The site on this target, an RNA-binding protein from Bacteroidota, posed a mixed chemical problem. A helix displayed exposed phenylalanine, methionine and isoleucine side chains, while the surrounding surface offered carboxylates, a few basic groups and open loop backbone. A binder had to cover the nonpolar patch while finding partners for the polar groups around it.

Target sequence: MKFELKGKEYIELNKLLKTLGLVESGGFAKMIISEGEVLVNNEVELRIRRKLRSGDRIQLGDEKVTISD

Starting binder, a helical miniprotein of 76 residues: SEEEDENLSAALLAAWREILREYVAERRALRERLEAAGGSGDFTEEDYEREVRRAKRQYQRDLRRARREIRAAEAQ

Predicted structure:
Amino acid sequence: MKFELKGKEYIELNKLLKTLGLVESGGFAKMIISEGEVLVNNEVELRIRRKLRSGDRIQLGDEKVTISD
Amino acid sequence: SEEEDENLSAALLAAWREILREYVAERRALRERLEAAGGSGDFTEEDYEREVRRAKRQYQRDLRRARREIRAAEAQ
Repeated sequence: MKFELKGKEYIELNKLLKTLGLVESGGFAKMIISEGEVLVNNEVELRIRRKLRSGDRIQLGDEKVTISD
Repeated sequence: SEEEDENLSAALLAAWREILREYVAERRALRERLEAAGGSGDFTEEDYEREVRRAKRQYQRDLRRARREIRAAEAQ
């Protein structure tokens, strides 16, 4: 799956998950990030508002998302 | 209480993991079906996109249902 920034410099991790419809709320996004369920570039990411830029790869479970311009 | 919050979070997280696994497995099966068709017309890119949208809607419904059921159990 690809997510296009459409001219923005970045998107925050919690917002990405909500925008893709993978979580229903910010509280749920915070929970799964805080529990270590999300990888960014193959490393566990605990920062709820991690800035994601073009080329970043996000994984939760078997779902993979690539950030693009 | 914190104990009740912890139990709710754990139950919801467990349900979410299962529901997400099912959704991702369905998307993989659809991708494999598209690749196996190889442009023959048996399963087109348009068919793939339609089925992925359907799978995503099912995922979202399942997650909402799980949240409602867990919340209702907590309230009793």

All structures and effects on binding described here were computational predictions, not experimental measurements. In the starting model, binder Leu12, Leu13 and Trp16 in helix 2 covered the patch formed by target Phe28, Met31 and Ile32. Arginines along that helix paired with target Glu37, Asp62 and Glu63, and helix 3 ran beside the target segment from Leu20 to Glu24. Each variant was compared with its parent, the best design up to that point, and all replacements were in the binder.

The variant p.Glu6Asp + p.Trp16Tyr + p.Glu46Ala ranked far higher than the starting design. Binder Trp16 had lain against target Phe28, Ile32, Glu37 and Leu60, whereas the smaller tyrosine kept Phe28 and hydrogen-bonded to target Glu24. In helix 1, binder position 6 went from no steady contact to grazing target Gly26 and Gly27; position 46 in helix 3 stayed clear. The binder shifted, and its Asp5 gained a salt bridge to target Lys18, contact with Ser25 and a backbone hydrogen bond to Gly27. Binder Leu12, Leu13 and Arg17 lost target Phe28, Glu35 and Glu37, respectively. Tyrosine plausibly suited the boundary between nonpolar and acidic surface, but no replacement could be credited alone. All three were carried forward.

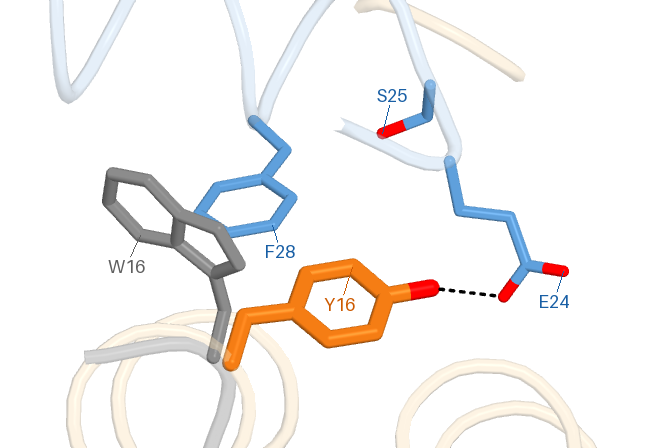
Binder p.Trp16Tyr near target Glu24, Ser25 and Phe28, with the old binder laid onto the new pose (old side chain gray, new one orange, target residues blue). The close-ups each come from a single predicted structure, whose polar contacts are dashed; the description keeps to bonds found in a majority of the models.

With p.Arg54Glu, the ranking was essentially unchanged. Neither side chain at this helix 3 position made steady contact with the target, which probably explained why a charge reversal mattered so little. The parent was retained.

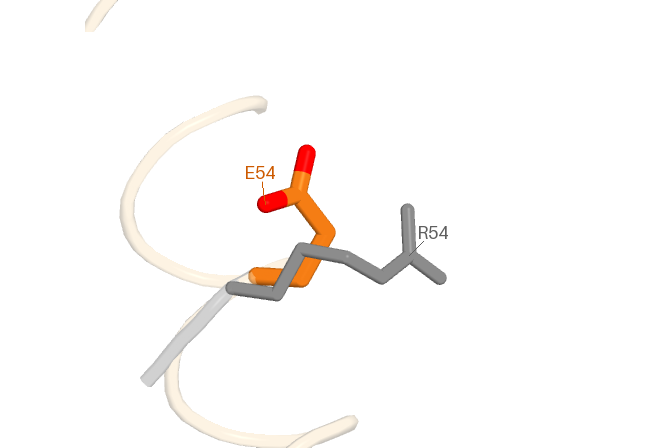
Binder p.Arg54Glu, with no target residue near enough to draw.

The combination p.Tyr16Leu + p.Leu20Trp + p.Arg31Tyr gave a large predicted loss. In the parent's helix 2, Tyr16 and Leu20 both rested on target Phe28, Tyr16 hydrogen-bonded to target Glu24, and Arg31 formed a salt bridge with target Asp62. The variant could not be placed reliably, so its contacts were unknown. Removing a ring and a charge while adding bulk beside the patch offered several possible causes.

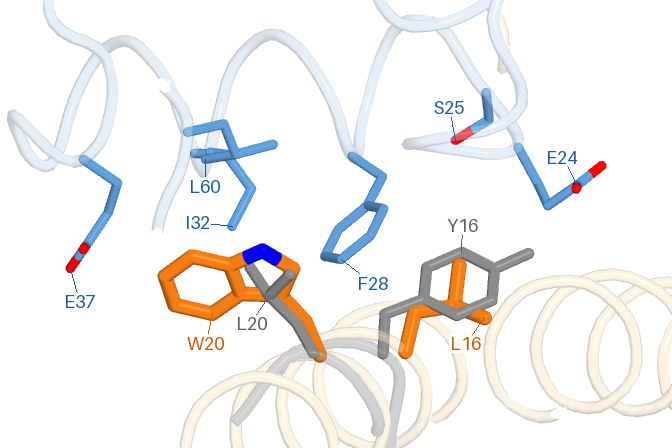
Binder p.Leu20Trp and p.Tyr16Leu near target Glu24, Phe28, Ile32 and Leu60.

The variant p.Leu20Ile + p.Tyr23Trp + p.Lys56Tyr was expected to be a much weaker binder. In a shifted pose, binder position 20 moved from target Phe28 to Met31, Ile32 and Glu35. Binder position 23 traded a hydrogen bond to target Glu63 for contact with Glu37. In helix 3, Lys56 had bonded to the backbone of target Leu20 and paired with Glu63, while tyrosine merely lay against Gly61. Binder Arg21 gained a salt bridge to target Glu35, but Arg27 lost its own to target Glu63. The new contacts apparently failed to make up for abandoning that carboxylate.

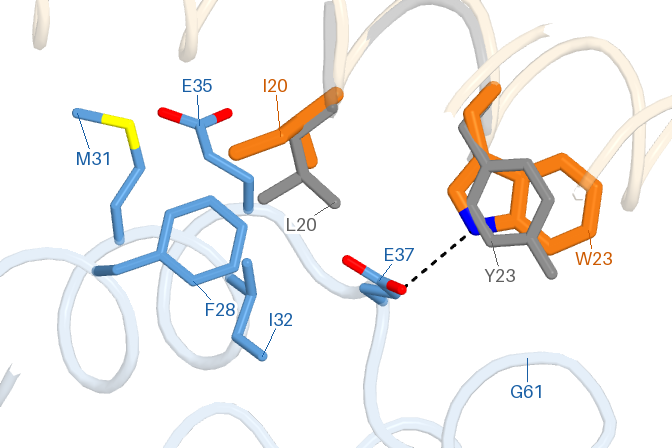
Binder p.Leu20Ile and p.Tyr23Trp near target Phe28, Met31, Ile32, Glu35 and Glu37, with the old binder laid onto the new pose.

On its own, p.Tyr16Ile ranked far lower than the parent. The tyrosine had covered target Phe28 and hydrogen-bonded to target Glu24, and with isoleucine the binding mode became uncertain. A short, branched side chain presumably could neither match the broad face of a ring nor reach the carboxylate. This suggested that p.Tyr16Leu had also contributed to the earlier loss.

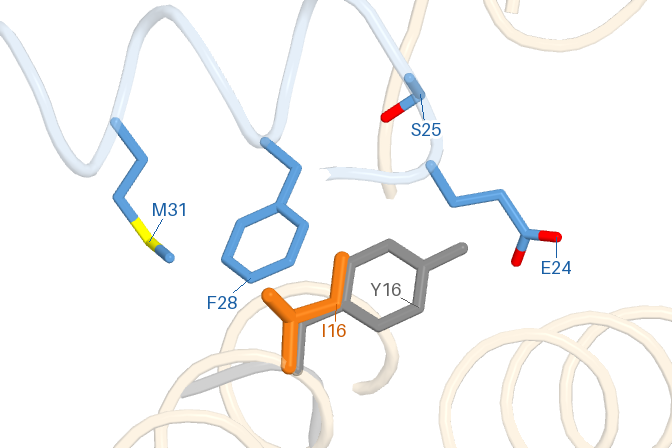
Binder p.Tyr16Ile near target Glu24, Ser25, Phe28 and Met31, with the variant laid onto the earlier design's pose.

A single replacement in helix 2, p.Arg17Gln, produced a large predicted loss. Binder Arg17 had lain along target Met31 and formed a salt bridge with target Glu35; the variant yielded no dependable arrangement. Glutamine was polar but shorter and neutral, so the position seemed to need reach, positive charge or both.

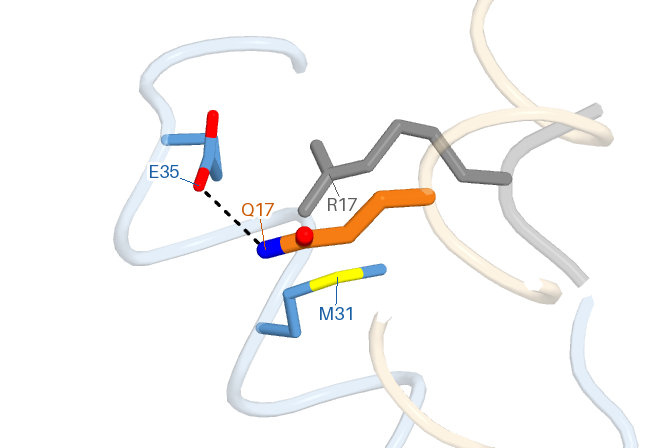
Binder p.Arg17Gln near target Met31 and Glu35.

For p.Val24Leu + p.Arg27Lys + p.Lys56Glu, much weaker binding was predicted. Binder Val24 had touched target Gly61, Arg27 had bonded to the backbone of target Asp62 and paired with Glu63, and Lys56 had engaged both Glu63 and the target Leu20 backbone. The new complex was too uncertain to interpret. Glutamate at position 56 may have repelled target Glu63, and lysine offered fewer hydrogen-bond donors than arginine, but these effects were not separated.

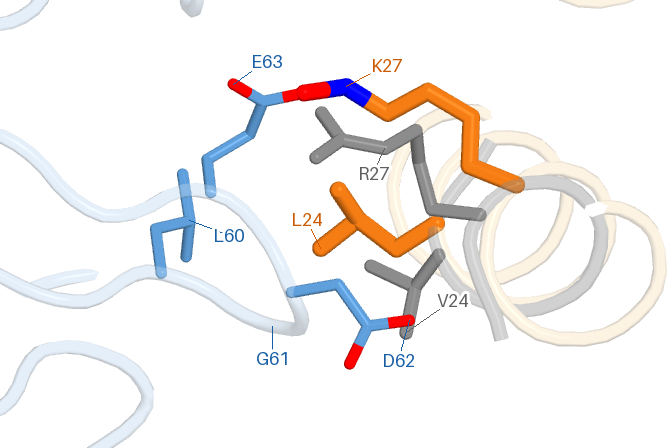
Binder p.Arg27Lys and p.Val24Leu near target Leu60, Gly61, Asp62 and Glu63.

The replacement p.Leu8Asp ranked higher than the parent. In the loop between binder helices 1 and 2, leucine had lain against target Ser25, Gly27 and Phe28, whereas aspartate hydrogen-bonded to Ser25. A short acceptor apparently suited this polar edge better than a hydrocarbon, even though binder Lys56 lost its bond to the target Leu20 backbone. This variant became the parent, adding Asp8 to the earlier three replacements.

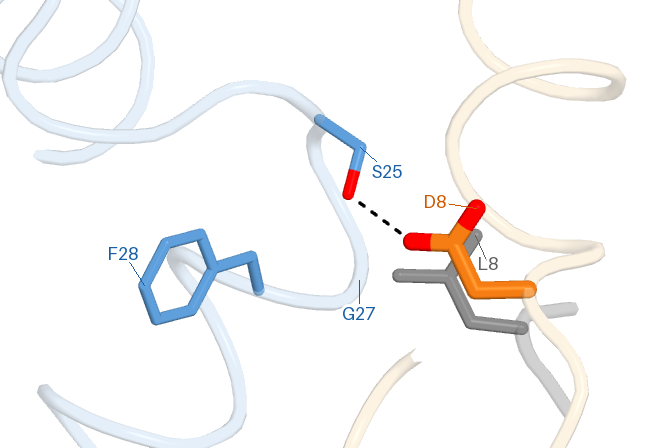
Binder p.Leu8Asp near target Ser25, Gly27 and Phe28.

The variant p.Leu13His + p.Arg27Asn + p.Gln60Leu ranked far lower. Binder Leu13 had covered target Phe28 and Met31, Arg27 had held target Asp62 and Glu63, and Gln60 in helix 3 had hydrogen-bonded to the backbone of target Gly21. Modelling did not settle on a trustworthy complex. Polarity on the nonpolar patch, a missing charge and a missing hydrogen-bond donor could each have contributed.

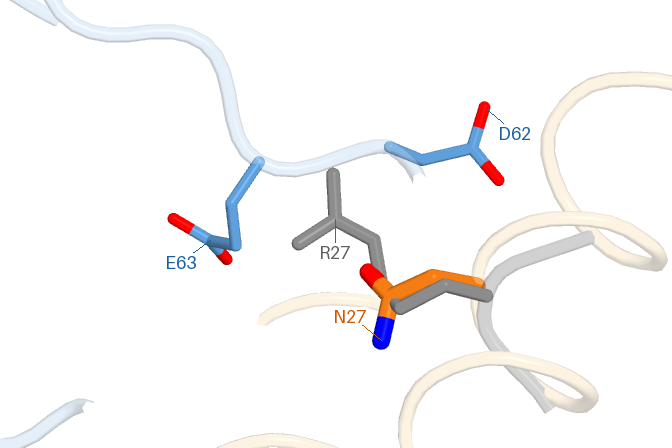
Binder p.Arg27Asn near target Asp62 and Glu63, with the variant laid onto the earlier design's pose.

Introducing p.Glu22Arg left predicted binding about the same, and the parent stood. Although in helix 2, this position had no steady target contact before or after. Extra positive charge seemed of little use without a partner in reach.

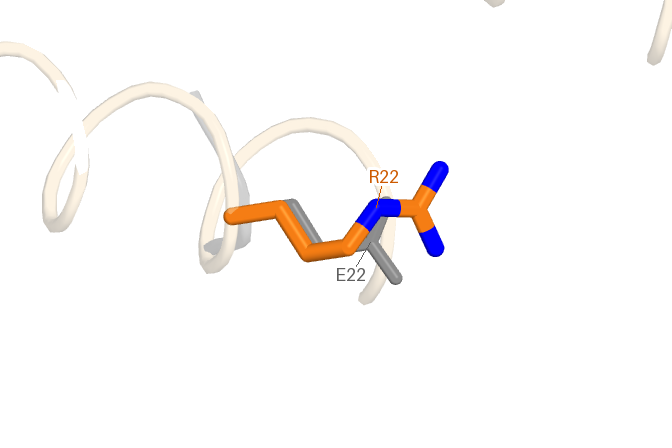
Binder p.Glu22Arg, with no target residue close enough to be shown.

With p.Arg27Trp, the design was expected to be a much weaker binder. Tryptophan still lay against target Asp62 and Glu63, but the arginine's hydrogen bond to the Asp62 backbone and its salt bridge to Glu63 were gone. Binder Arg28 and Arg31 also lost contacts with target Asp62, and the distant binder Asp5 lost its backbone bond to target Gly27. Covering this acidic turn thus appeared to be no substitute for pairing with it, consistent with the earlier variants that lacked Arg27.

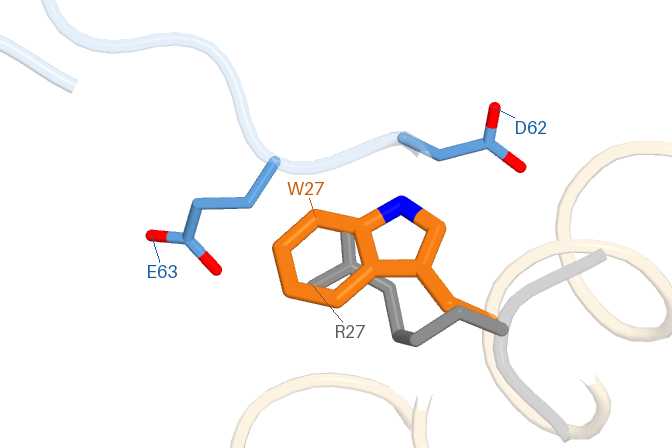
Binder p.Arg27Trp near target Asp62 and Glu63.

The combination p.Glu2Arg + p.Asp8Lys + p.Tyr59Trp brought a large predicted loss. Binder Glu2 in helix 1 had only brushed target Arg49, Asp8 had bonded to target Ser25, and Tyr59 in helix 3 had rested on target Leu22 while hydrogen-bonding to its backbone. The variant's position on the target was unresolved. New positive charges near target Arg49 and Lys18 may have been unfavorable, as may the loss of the tyrosine hydroxyl.

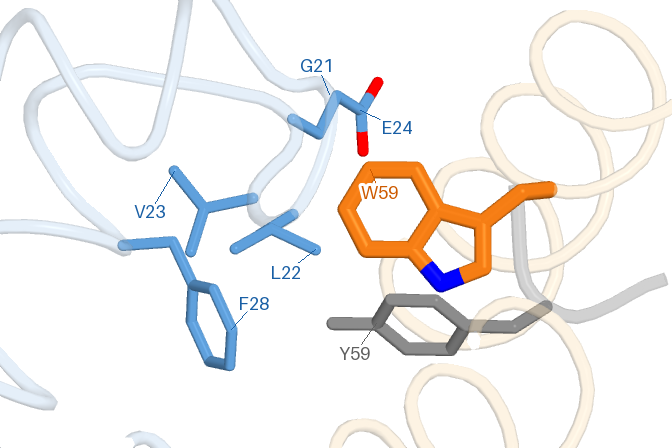
Binder p.Tyr59Trp near target Gly21, Leu22, Glu24 and Phe28.

The variant p.Val24Gln + p.Asp62Asn + p.Glu69Ile ranked level with the parent and was not adopted. Binder Val24 had grazed target Asp62, and glutamine extended this marginal contact to target Glu37 and Leu60. Binder positions 62 and 69 in helix 3 stayed out of the interface. Binder Leu20 lost contact with target Ile32, and Arg28 lost its backbone hydrogen bond to target Asp62, with no evident net cost.

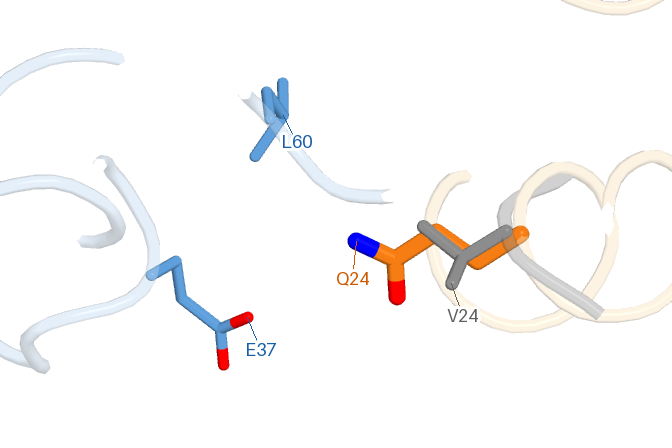
Binder p.Val24Gln near target Glu37 and Leu60.

Much weaker binding was expected for p.Asp5Val + p.Leu13Ile + p.Tyr23His. Isoleucine preserved the leucine's contacts with target Phe28 and Met31. Valine, however, kept none of Asp5's interactions with target Lys18, Ser25 and Gly27, and histidine did not maintain Tyr23's hydrogen bond to target Glu63. Binder Asp6 picked up contact with target Ser25. The lost polar interactions were the likelier cause, although neither position was tested alone.

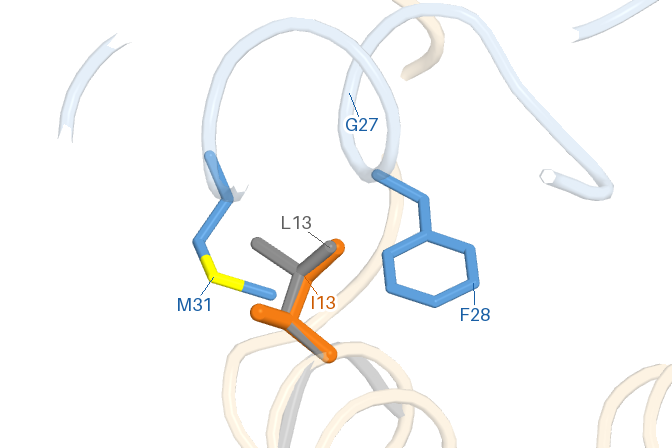
Binder p.Leu13Ile near target Gly27, Phe28 and Met31.

No appreciable change in ranking followed p.Arg21His + p.Val24Gln + p.Asp62Asn, so the parent was kept. In helix 2, histidine formed a hydrogen bond to target Glu37 where arginine had made no steady contact. Binder Gln24 skimmed target Glu37, Leu60, Gly61 and Asp62, the last of which valine had also brushed, and binder position 62 remained free. The added bond brought no net benefit, perhaps because it competed with water at the rim.

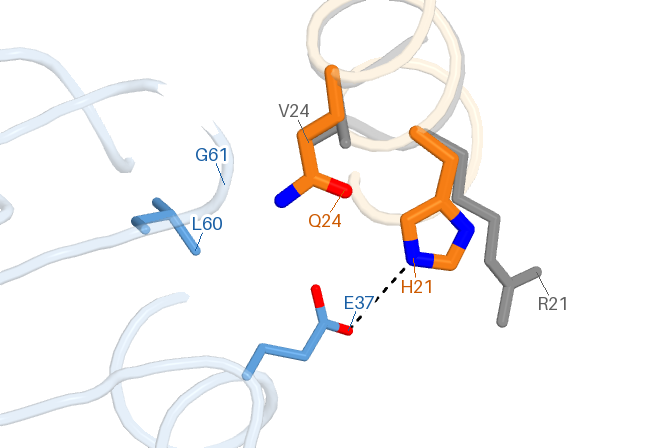
Binder p.Val24Gln and p.Arg21His near target Glu37, Leu60 and Gly61.

The variant p.Tyr16Phe + p.Arg27Ser + p.Lys56Arg ranked far lower. Phenylalanine lay against target Glu24 and Phe28, as tyrosine did in this parent. Binder Arg56 kept the lysine's salt bridge to target Glu63 and added contact with target Met1. Serine, in contrast, scarcely reached target Asp62 and Glu63, forfeiting Arg27's hydrogen bond and salt bridge. Binder Leu20, Val24 and Gln60 gained contacts with target Leu60, Gly61 and the Leu20 backbone, respectively. Given the result with p.Arg27Trp, removal of Arg27 was the most plausible cause.

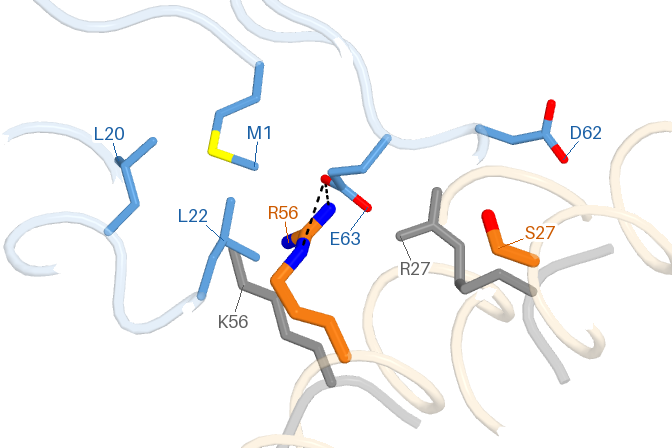
Binder p.Lys56Arg and p.Arg27Ser near target Met1, Leu20, Asp62 and Glu63.

For p.Tyr16Phe + p.Leu20Pro + p.Tyr59Asp, the predicted loss was large. Binder Tyr16 had touched target Glu24 and Phe28, Leu20 had covered target Phe28 and Ile32, and Tyr59 had engaged target Leu22. No credible binding geometry emerged. Proline probably disturbed helix 2, and aspartate could neither cover a leucine nor donate a hydrogen bond to its backbone. The effect of Phe16 itself remained unknown.

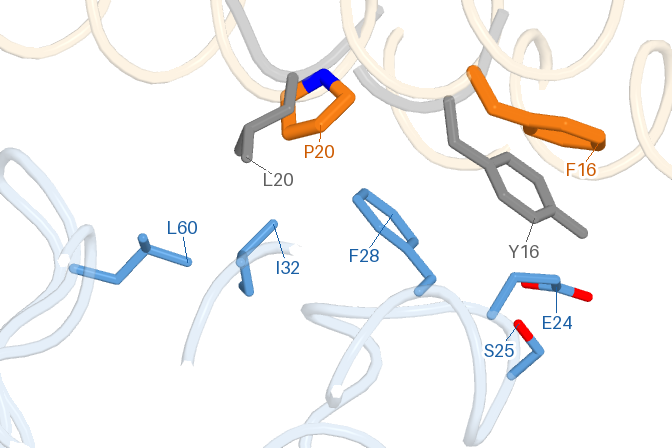
Binder p.Leu20Pro and p.Tyr16Phe near target Glu24, Phe28, Ile32 and Leu60, with the variant laid onto the earlier design's pose.

The combination p.Arg21His + p.Val24Gln + p.Arg54Glu was predicted to be neutral and was not carried forward. Binder position 21 went from no steady contact to only grazing target Glu37. Gln24 again spread valine's faint contact across target Glu37 and Leu60 to Asp62, and binder position 54 stayed clear. These peripheral positions seemed to contribute little.

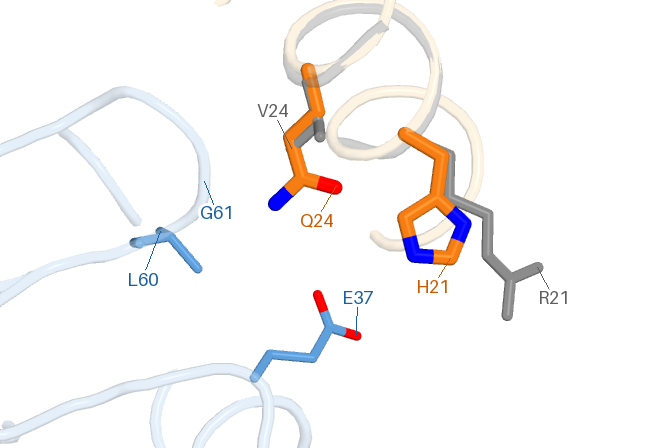
Binder p.Val24Gln and p.Arg21His beside target Glu37, Leu60 and Gly61.

With p.Arg64Lys, the design ranked about the same, and the parent was retained. In helix 3, lysine formed a salt bridge with target Glu24, which arginine had only brushed. The contacts did not explain the lack of a gain, although binder Arg67 already paired with that carboxylate in the parent.

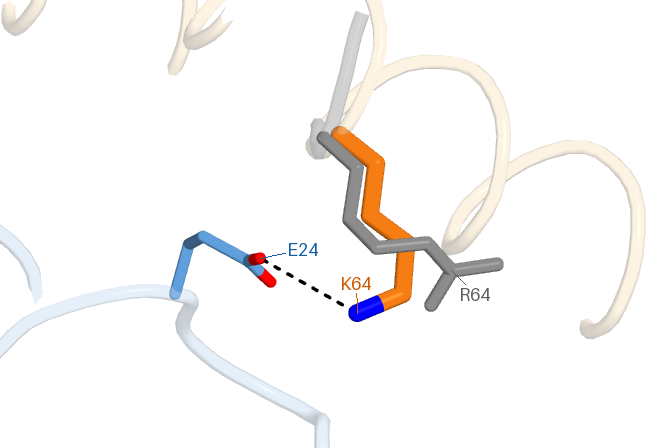
Binder p.Arg64Lys near target Glu24.

The best design overall was p.Glu6Asp + p.Leu8Asp + p.Trp16Tyr + p.Glu46Ala. It ranked far higher than the starting design, and its interface was modelled with confidence.

Final binder sequence: SEEEDDNDSAALLAAYREILREYVAERRALRERLEAAGGSGDFTEADYEREVRRAKRQYQRDLRRARREIRAAEAQ

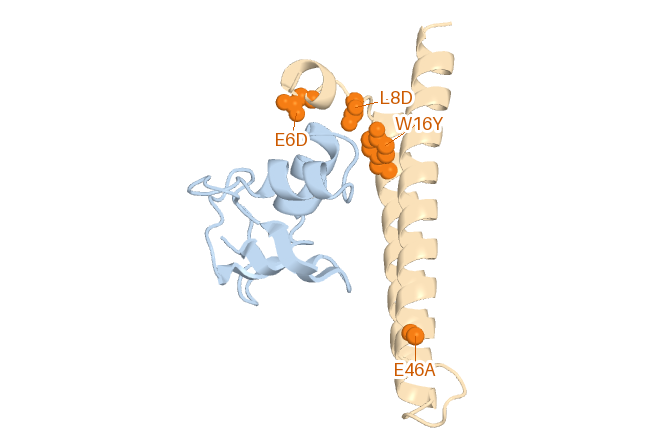
The whole final complex, with the target pale blue, the binder pale orange and the side chains that differ from the start as orange spheres.

Taken together, the predictions favored a compact nonpolar center ringed by well-matched polar groups. Target Phe28, Met31 and Ile32 were covered by binder Leu13, Tyr16, Leu20 and Leu63, with an aromatic ring preferred at position 16. The acidic rim called for long cations: binder Arg17 for target Glu35, and Arg27 for target Asp62 and Glu63, supported by Tyr23, Arg28, Arg31 and Lys56. At the edge formed by target Lys18, Ser25 and Gly27, the models favored short acidic side chains at binder positions 5 and 8. Binder Tyr59 and Gln60 supplied hydrogen bonds to the backbone of target Leu22 and Gly21. Single replacements gave the firmest evidence at positions 8, 16, 17 and 27; the other preferences rested on contacts and combined replacements.

The predictions argued against a branched aliphatic residue at binder position 16 and against neutral substitutes for Arg17 or Arg27. Less directly, they disfavored proline within helix 2, acid facing target Glu63, and loss of the aspartates at positions 5 and 8. The replacements that left the ranking unchanged, at binder positions 21, 22, 24, 54, 62, 64 and 69, suggested room for variation but little predicted affinity to gain.